Designing a nanobody against a PIN family toxin

The target was a putative toxin-antitoxin system toxin component of the PIN family, from Pseudomonadota.

Target sequence: MRVVLDTNVVVSGLMLPASRPGRILAAWEAGLFLLVTSDDLLAELADVLDQPKIRRRVRWSKDSIDDYVSTMRAFSHVVNARQYRRPIVRDINDDIVLATMVAGRADWLVTGDKDFLVLAEGYPILSPAAFWLRHGW

Starting nanobody, numbered sequentially along the chain: QVQLQESGGGLVQAGGSLRLSCAASGSLSGGFFMTWYRQAPGKQREWVATMNGSGRTAYASSVEGRFTLSRDNAKNTVYLQMNSLKPEDTAVYYCNLYRGGTEYWGQGTQVTVSS

A model of the two together, with the target as the first chain:
Amino acid sequence: MRVVLDTNVVVSGLMLPASRPGRILAAWEAGLFLLVTSDDLLAELADVLDQPKIRRRVRWSKDSIDDYVSTMRAFSHVVNARQYRRPIVRDINDDIVLATMVAGRADWLVTGDKDFLVLAEGYPILSPAAFWLRHGW
Amino acid sequence: QVQLQESGGGLVQAGGSLRLSCAASGSLSGGFFMTWYRQAPGKQREWVATMNGSGRTAYASSVEGRFTLSRDNAKNTVYLQMNSLKPEDTAVYYCNLYRGGTEYWGQGTQVTVSS
């Protein structure tokens, strides 16, 4: 099963390991699904994890952030999503998430972002709660 | 709190082999990453290899085909088999465990490859 995780799902999972995002992230770490990503999404994750508000919650050094992102790259299907970018939403980072899903032929995109969830009729998009309900191992 | 104990380092001739061990003080069930890093004098720490909770592995290009990760679930231990060793592999090798939002480090074990 190929899954794209929105950056906020990964960040929430790191901050709150017992939450649904945290359990989904742990399932990936256990090898229960194939994470689909792109270098653009990995760069976004590194930038978000380095924000002062997030660093205080996760309590990682810059080196640990870089190590985690590199590990994620090594254990993911990394695609070039730039040729698939569509202006479906106004946030360009949100466009790269959809482009990554399409380029990687992902079975699901997991996100809590309402701008993406309203597209669920045309795309395989689930909230963390809905994804866990369907696939919670 | 998890503690990591590395072992198996030493001095070996070029072309030789060593097996490093990283033993965890607690169970390695569920989701985790176990990673070997290495650091030579005057150089930045270099990623070597990583194993996830299902036993899938990834390797740096500089060691792929020569180094192999394995695990013993009963002993909560991950092994790095290092074959066809080169002088360039000389470094302190560190074991790292990522689990449940927490990162743990071993103390390091010295590997020296002589020509």

All structures and binding changes here were predicted by a computational model, not measured.

The first mutant, G31T, was predicted to bind far worse than the starting nanobody, our initial template. Gly31 in the binder's CDR1 had only grazed the target's Ala26, Glu29 and Ala30, and with threonine there the model found no reliable binding pose. Glycine may have been needed to fit close against that helix, or to let the loop bend.

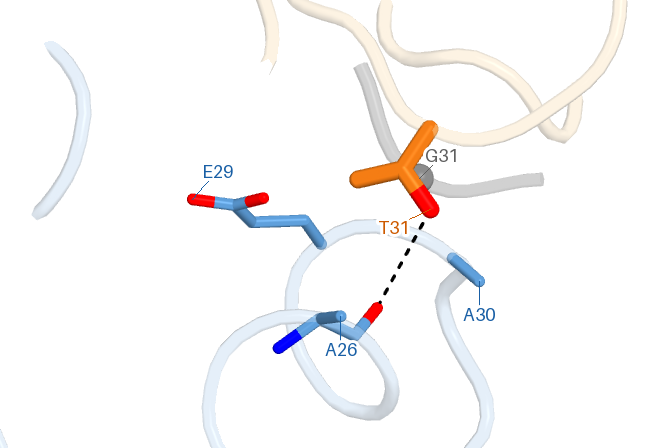
G31T near target Ala26, Glu29 and Ala30, with the old side chain in gray, the new one in orange and target residues in blue. Each close-up shows one of several predicted models, with close polar atoms joined by dashes; a bond that most other predictions lack is treated as absent in the text.

The binder was next altered by G53Y+G101F, and its predicted grip loosened sharply. In the template, Gly53 in CDR2 made a backbone-to-backbone hydrogen bond with target Glu29, while Gly101 in CDR3 brushed target Trp60. The mutant had no convincing pose. Either new ring could have crowded the interface or reshaped its loop.

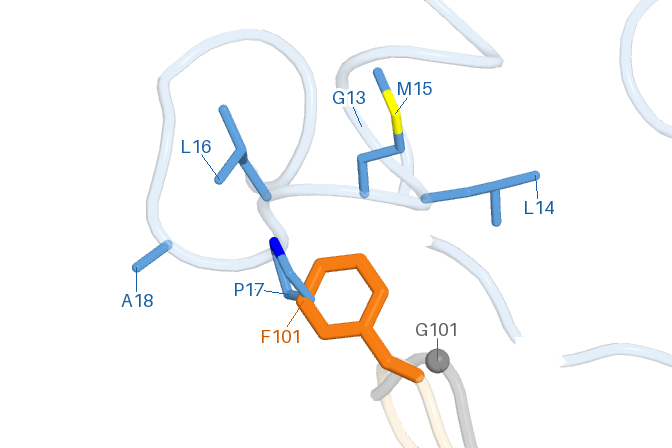
G101F laid onto the template's pose, near the target stretch from Gly13 to Ala18.

With G30W+T50Y, the binder's hold was expected to be much weaker. Its Gly30 had lightly touched target Ala30, and its Thr50 had rested against target Phe75. Both mutations added considerable bulk, which may not have fitted, but without a dependable pose neither could be singled out.

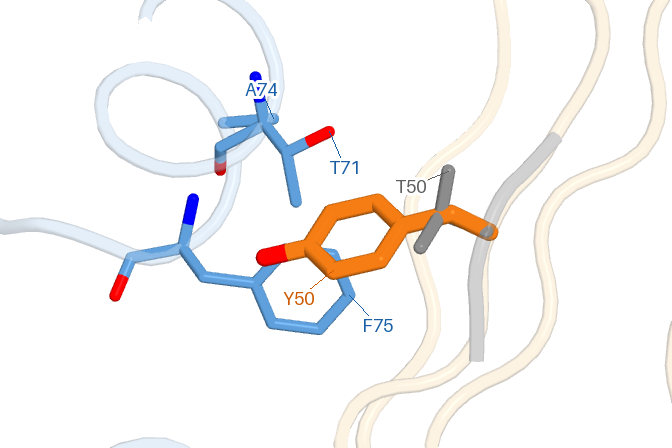
T50Y laid onto the template's pose, beside target Thr71, Ala74 and Phe75.

Scoring placed G100D above the template in predicted binding. This CDR3 position just reached target Pro17, both as glycine and as aspartate, so the contacts did not explain the gain. Aspartate might have steadied the loop, since it allows fewer backbone shapes than glycine. This mutant became the template.

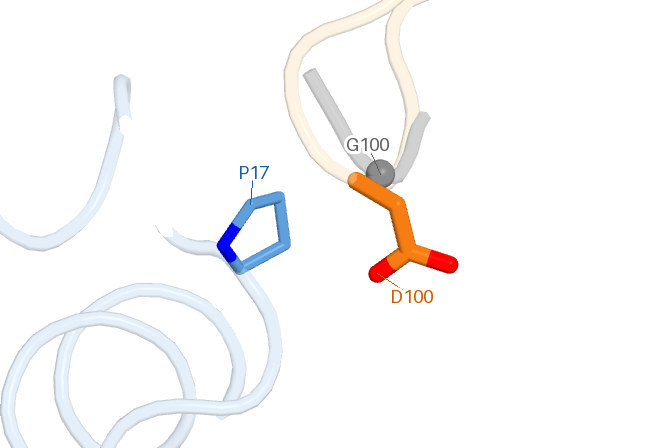
G100D next to target Pro17.

Adding G31K+R56I greatly loosened the modelled grip. The light contacts of binder Gly31 with target Ala26, Glu29 and Ala30, and of CDR2's Arg56 with target Phe75, gave way to an uncertain pose. A lysine near Glu29 might look like a salt bridge in waiting, but the result echoed G31T, although R56I could also have contributed.

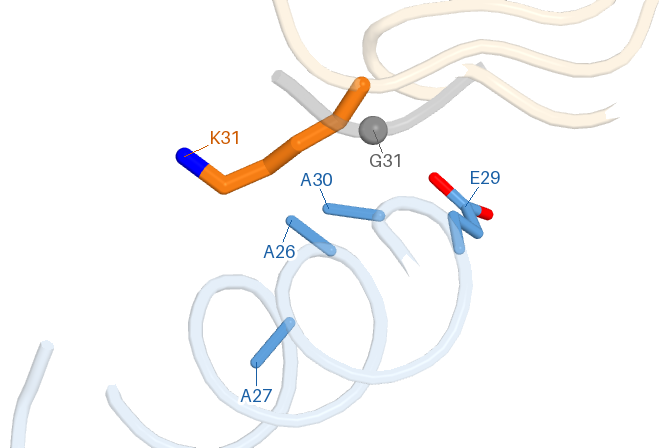
G31K beside target Ala26, Ala27, Glu29 and Ala30.

With G53W+R56E present, the predicted hold was far weaker, and the model could not settle on a pose. The largest side chain had been put where the binder's backbone bonded to target Glu29, and the charge at the edge of target Phe75 had been reversed. Crowding at position 53 seemed plausible, though the two effects were not separable.

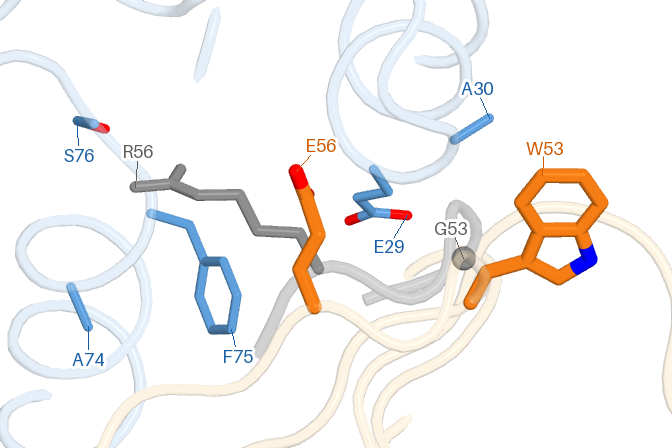
G53W+R56E with target Glu29, Ala30, Ala74, Phe75 and Ser76.

G53D alone also scored far below the template for predicted binding, with no trustworthy pose. Here the loss belonged to a single mutation. Aspartate could have been repelled by target Glu29, but the mutants with uncharged rings had fared similarly. The simpler inference was that this close backbone approach left little room for a side chain.

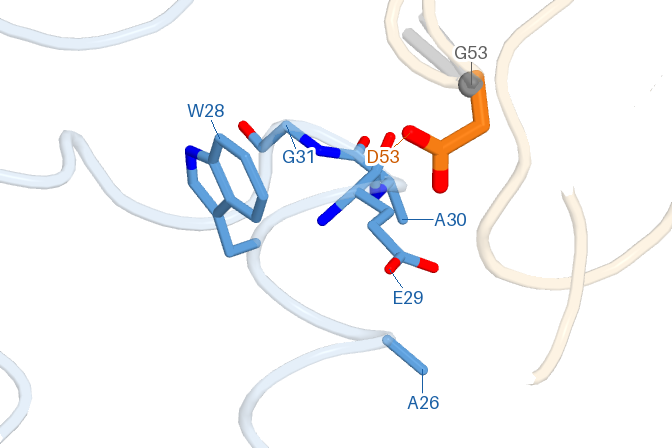
G53D laid onto the template's pose, near target Ala26 and Trp28 through Gly31.

The binder was then changed by G30M+R56Y, which loosened its computed grip a great deal. Met30 lost the faint contact that glycine had made with target Ala30, and Tyr56 only skimmed target Phe75, as arginine had. Binder Ser54 gained a hydrogen bond to the backbone of target Ala30, yet the mutant still lost out. These small shifts did not account for so large a drop.

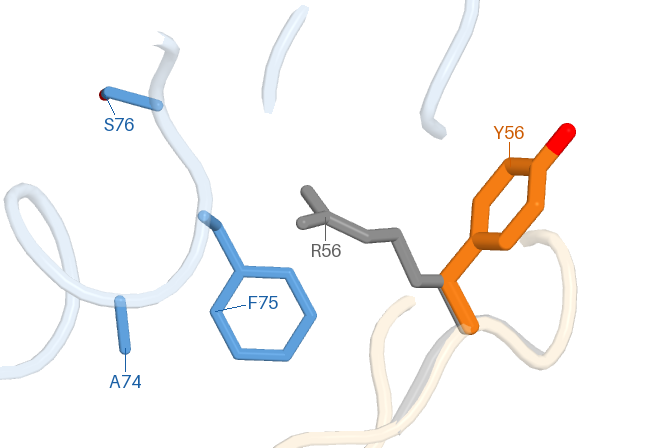
R56Y beside target Ala74, Phe75 and Ser76.

Given G31R+S54G, the hold was predicted to weaken severely, and no reliable pose emerged. In the template, binder Gly31 lay lightly against the helix carrying target Glu29, and Ser54 in CDR2 shared a backbone hydrogen bond with target Ala30. Glycine could in principle keep such a bond, so suspicion fell more on position 31, in line with G31T.

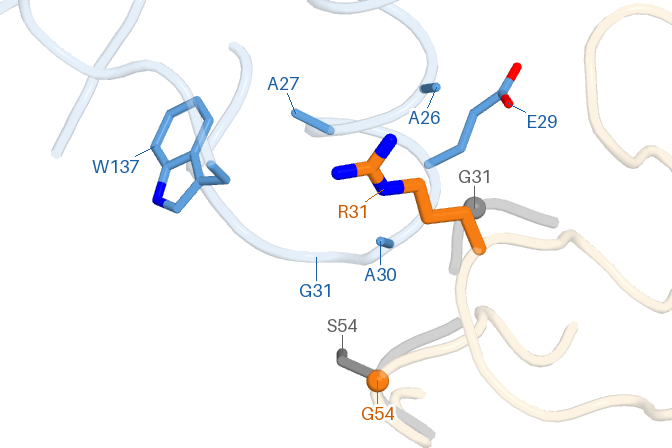
G31R+S54G with target Ala26, Ala27, Glu29, Ala30, Gly31 and Trp137.

Scoring put N52S+D100M well below the template in expected binding, again without a clear pose. Asn52 in CDR2 had packed against target Phe75, and the shorter serine may have left a gap. The mutant also gave up the helpful aspartate near target Pro17, so either mutation could have been responsible.

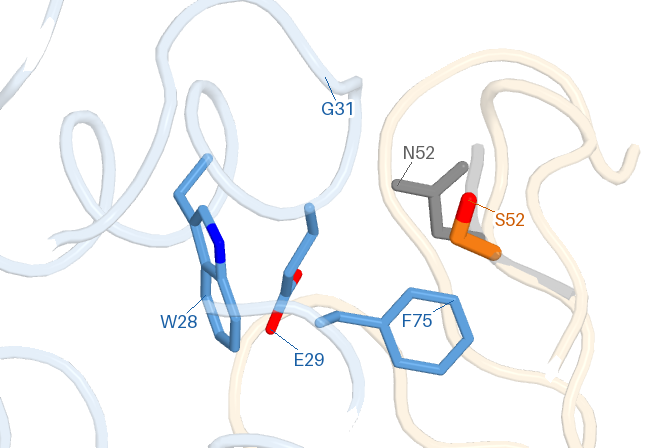
N52S among target Trp28, Glu29, Gly31 and Phe75.

The pair G53Y+E103K left the predicted grip much looser. Glu103 in CDR3 had hydrogen bonded to target Ser64 while sitting close to the like charge of target Asp67, so lysine was chemically reasonable. But the mutant also replaced the glycine that bonded to target Glu29, and it had no credible pose. That left the value of lysine unknown.

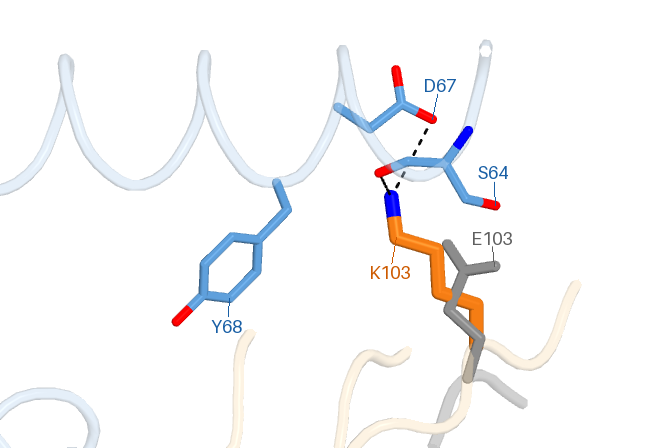
E103K near target Ser64, Asp67 and Tyr68.

With M34L+E103F in place, the binder's hold was predicted to tighten. Position 34 in CDR1 made no lasting target contact before or after. Phe103 gave up the hydrogen bond to target Ser64 and instead packed against that residue and target Trp60, while the negative charge near target Asp67 disappeared. Aromatic packing and relief of repulsion offered a likely explanation, though an indirect effect of Leu34 could not be excluded. Both mutations joined the template.

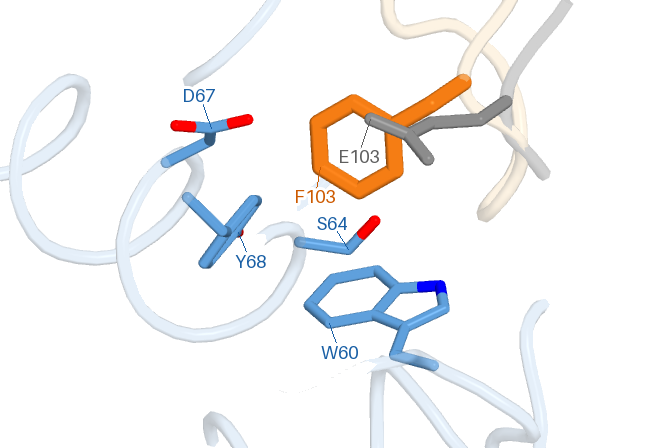
E103F with target Trp60, Ser64, Asp67 and Tyr68.

S54P+T57L scored about level with the template in predicted binding. Pro54 packed against target Ala30, where serine in this template had only brushed target Ala30 and Gly31. Leu57, like threonine, hardly reached target Phe75. Meanwhile target Glu29 lost its backbone hydrogen bond with binder Gly53 and gained a hydrogen bond from binder Tyr98. The gains and losses may have cancelled, and the template stayed as it was.

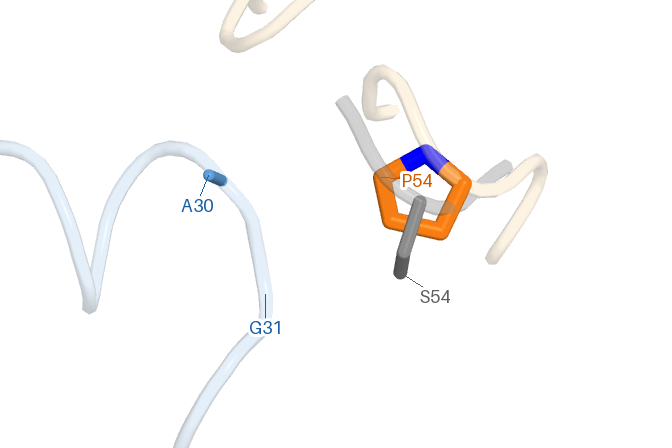
S54P beside target Ala30 and Gly31.

The binder was altered by R56L+T102R, and its modelled grip tightened. Leu56 touched target Phe75 as faintly as arginine had, and position 102 in CDR3 had no consistent target contact as either residue. The contacts gave no reason for the gain. It did suggest that Arg56 was dispensable, and that the earlier mutants replacing it may have suffered from their accompanying glycine mutations. Both changes were carried forward.

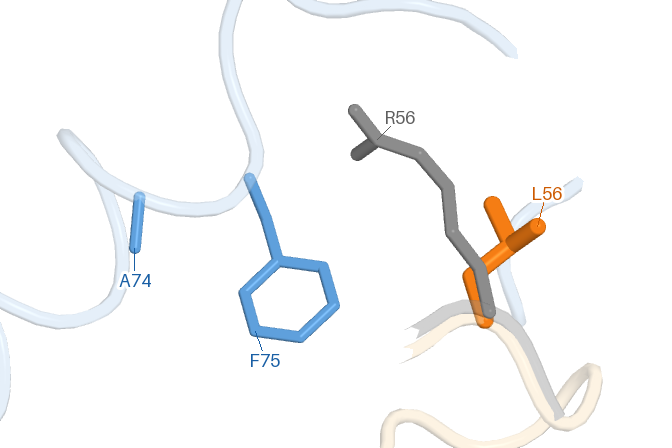
R56L next to target Ala74 and Phe75.

Once Y98F was introduced, the hold was expected to tighten further. Tyr98 in the template's CDR3 had packed against target Trp60 and Tyr68, and phenylalanine kept both contacts while also packing against target Glu29. A backbone hydrogen bond between binder Ser54 and target Ala30, which had come and gone between models, was lost. Dropping the hydroxyl may have let the ring sit more comfortably among its aromatic neighbors. The mutation was kept.

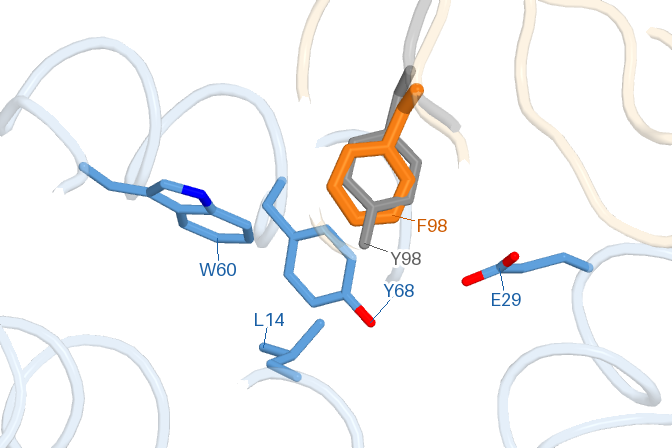
Y98F among target Leu14, Glu29, Trp60 and Tyr68.

That mutant was the best design overall, carrying M34L+R56L+Y98F+G100D+T102R+E103F. It had a confidently modelled interface and was predicted to bind far better than the starting nanobody.

Final sequence: QVQLQESGGGLVQAGGSLRLSCAASGSLSGGFFLTWYRQAPGKQREWVATMNGSGLTAYASSVEGRFTLSRDNAKNTVYLQMNSLKPEDTAVYYCNLFRDGRFYWGQGTQVTVSS

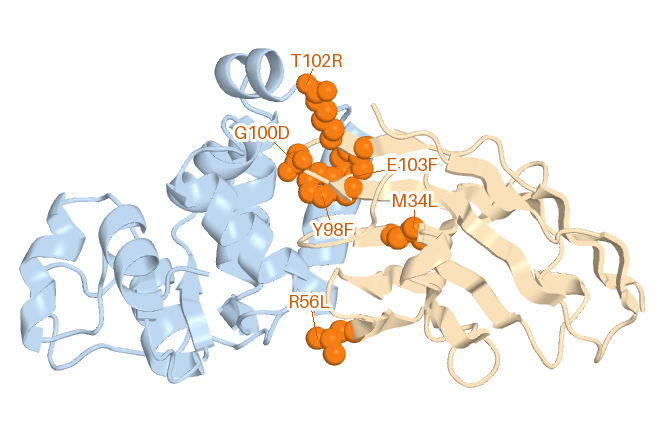
The final complex, with the target in pale blue, the binder in pale orange and the side chains that differ from the start as orange spheres.

For this target, the predictions favored aromatic side chains at the center of the interface. The binder's Phe33 packed against target Trp28, Glu29, Thr71 and Phe75, and its compact Thr50, Asn52 and Ala58 also gathered around Phe75. In CDR3, phenylalanine was preferred to tyrosine at 98 and featured in an improved mutant at 103, with both rings meeting target Trp60, which also hydrogen bonded to the backbone of binder Gly101. Target Asp67 was met by the framework, through packing from Tyr37 and a salt bridge from Arg45. Positions 33, 37, 45 and 58 were never mutated, so their roles rested on modelled contacts alone.

The predictions also favored aspartate over glycine at binder position 100, and Leu34, Leu56 and Arg102 as members of successful pairs, though none made a substantial contact. The clearest thing to avoid was replacing binder Gly31 or Gly53, near target Glu29 and Ala30, since every side chain tried there came with a large predicted loss. Weaker evidence, from paired mutations only, argued against bulk at binder positions 30, 50 and 101, a shorter side chain at 52, and a negative charge at 103 beside target Asp67.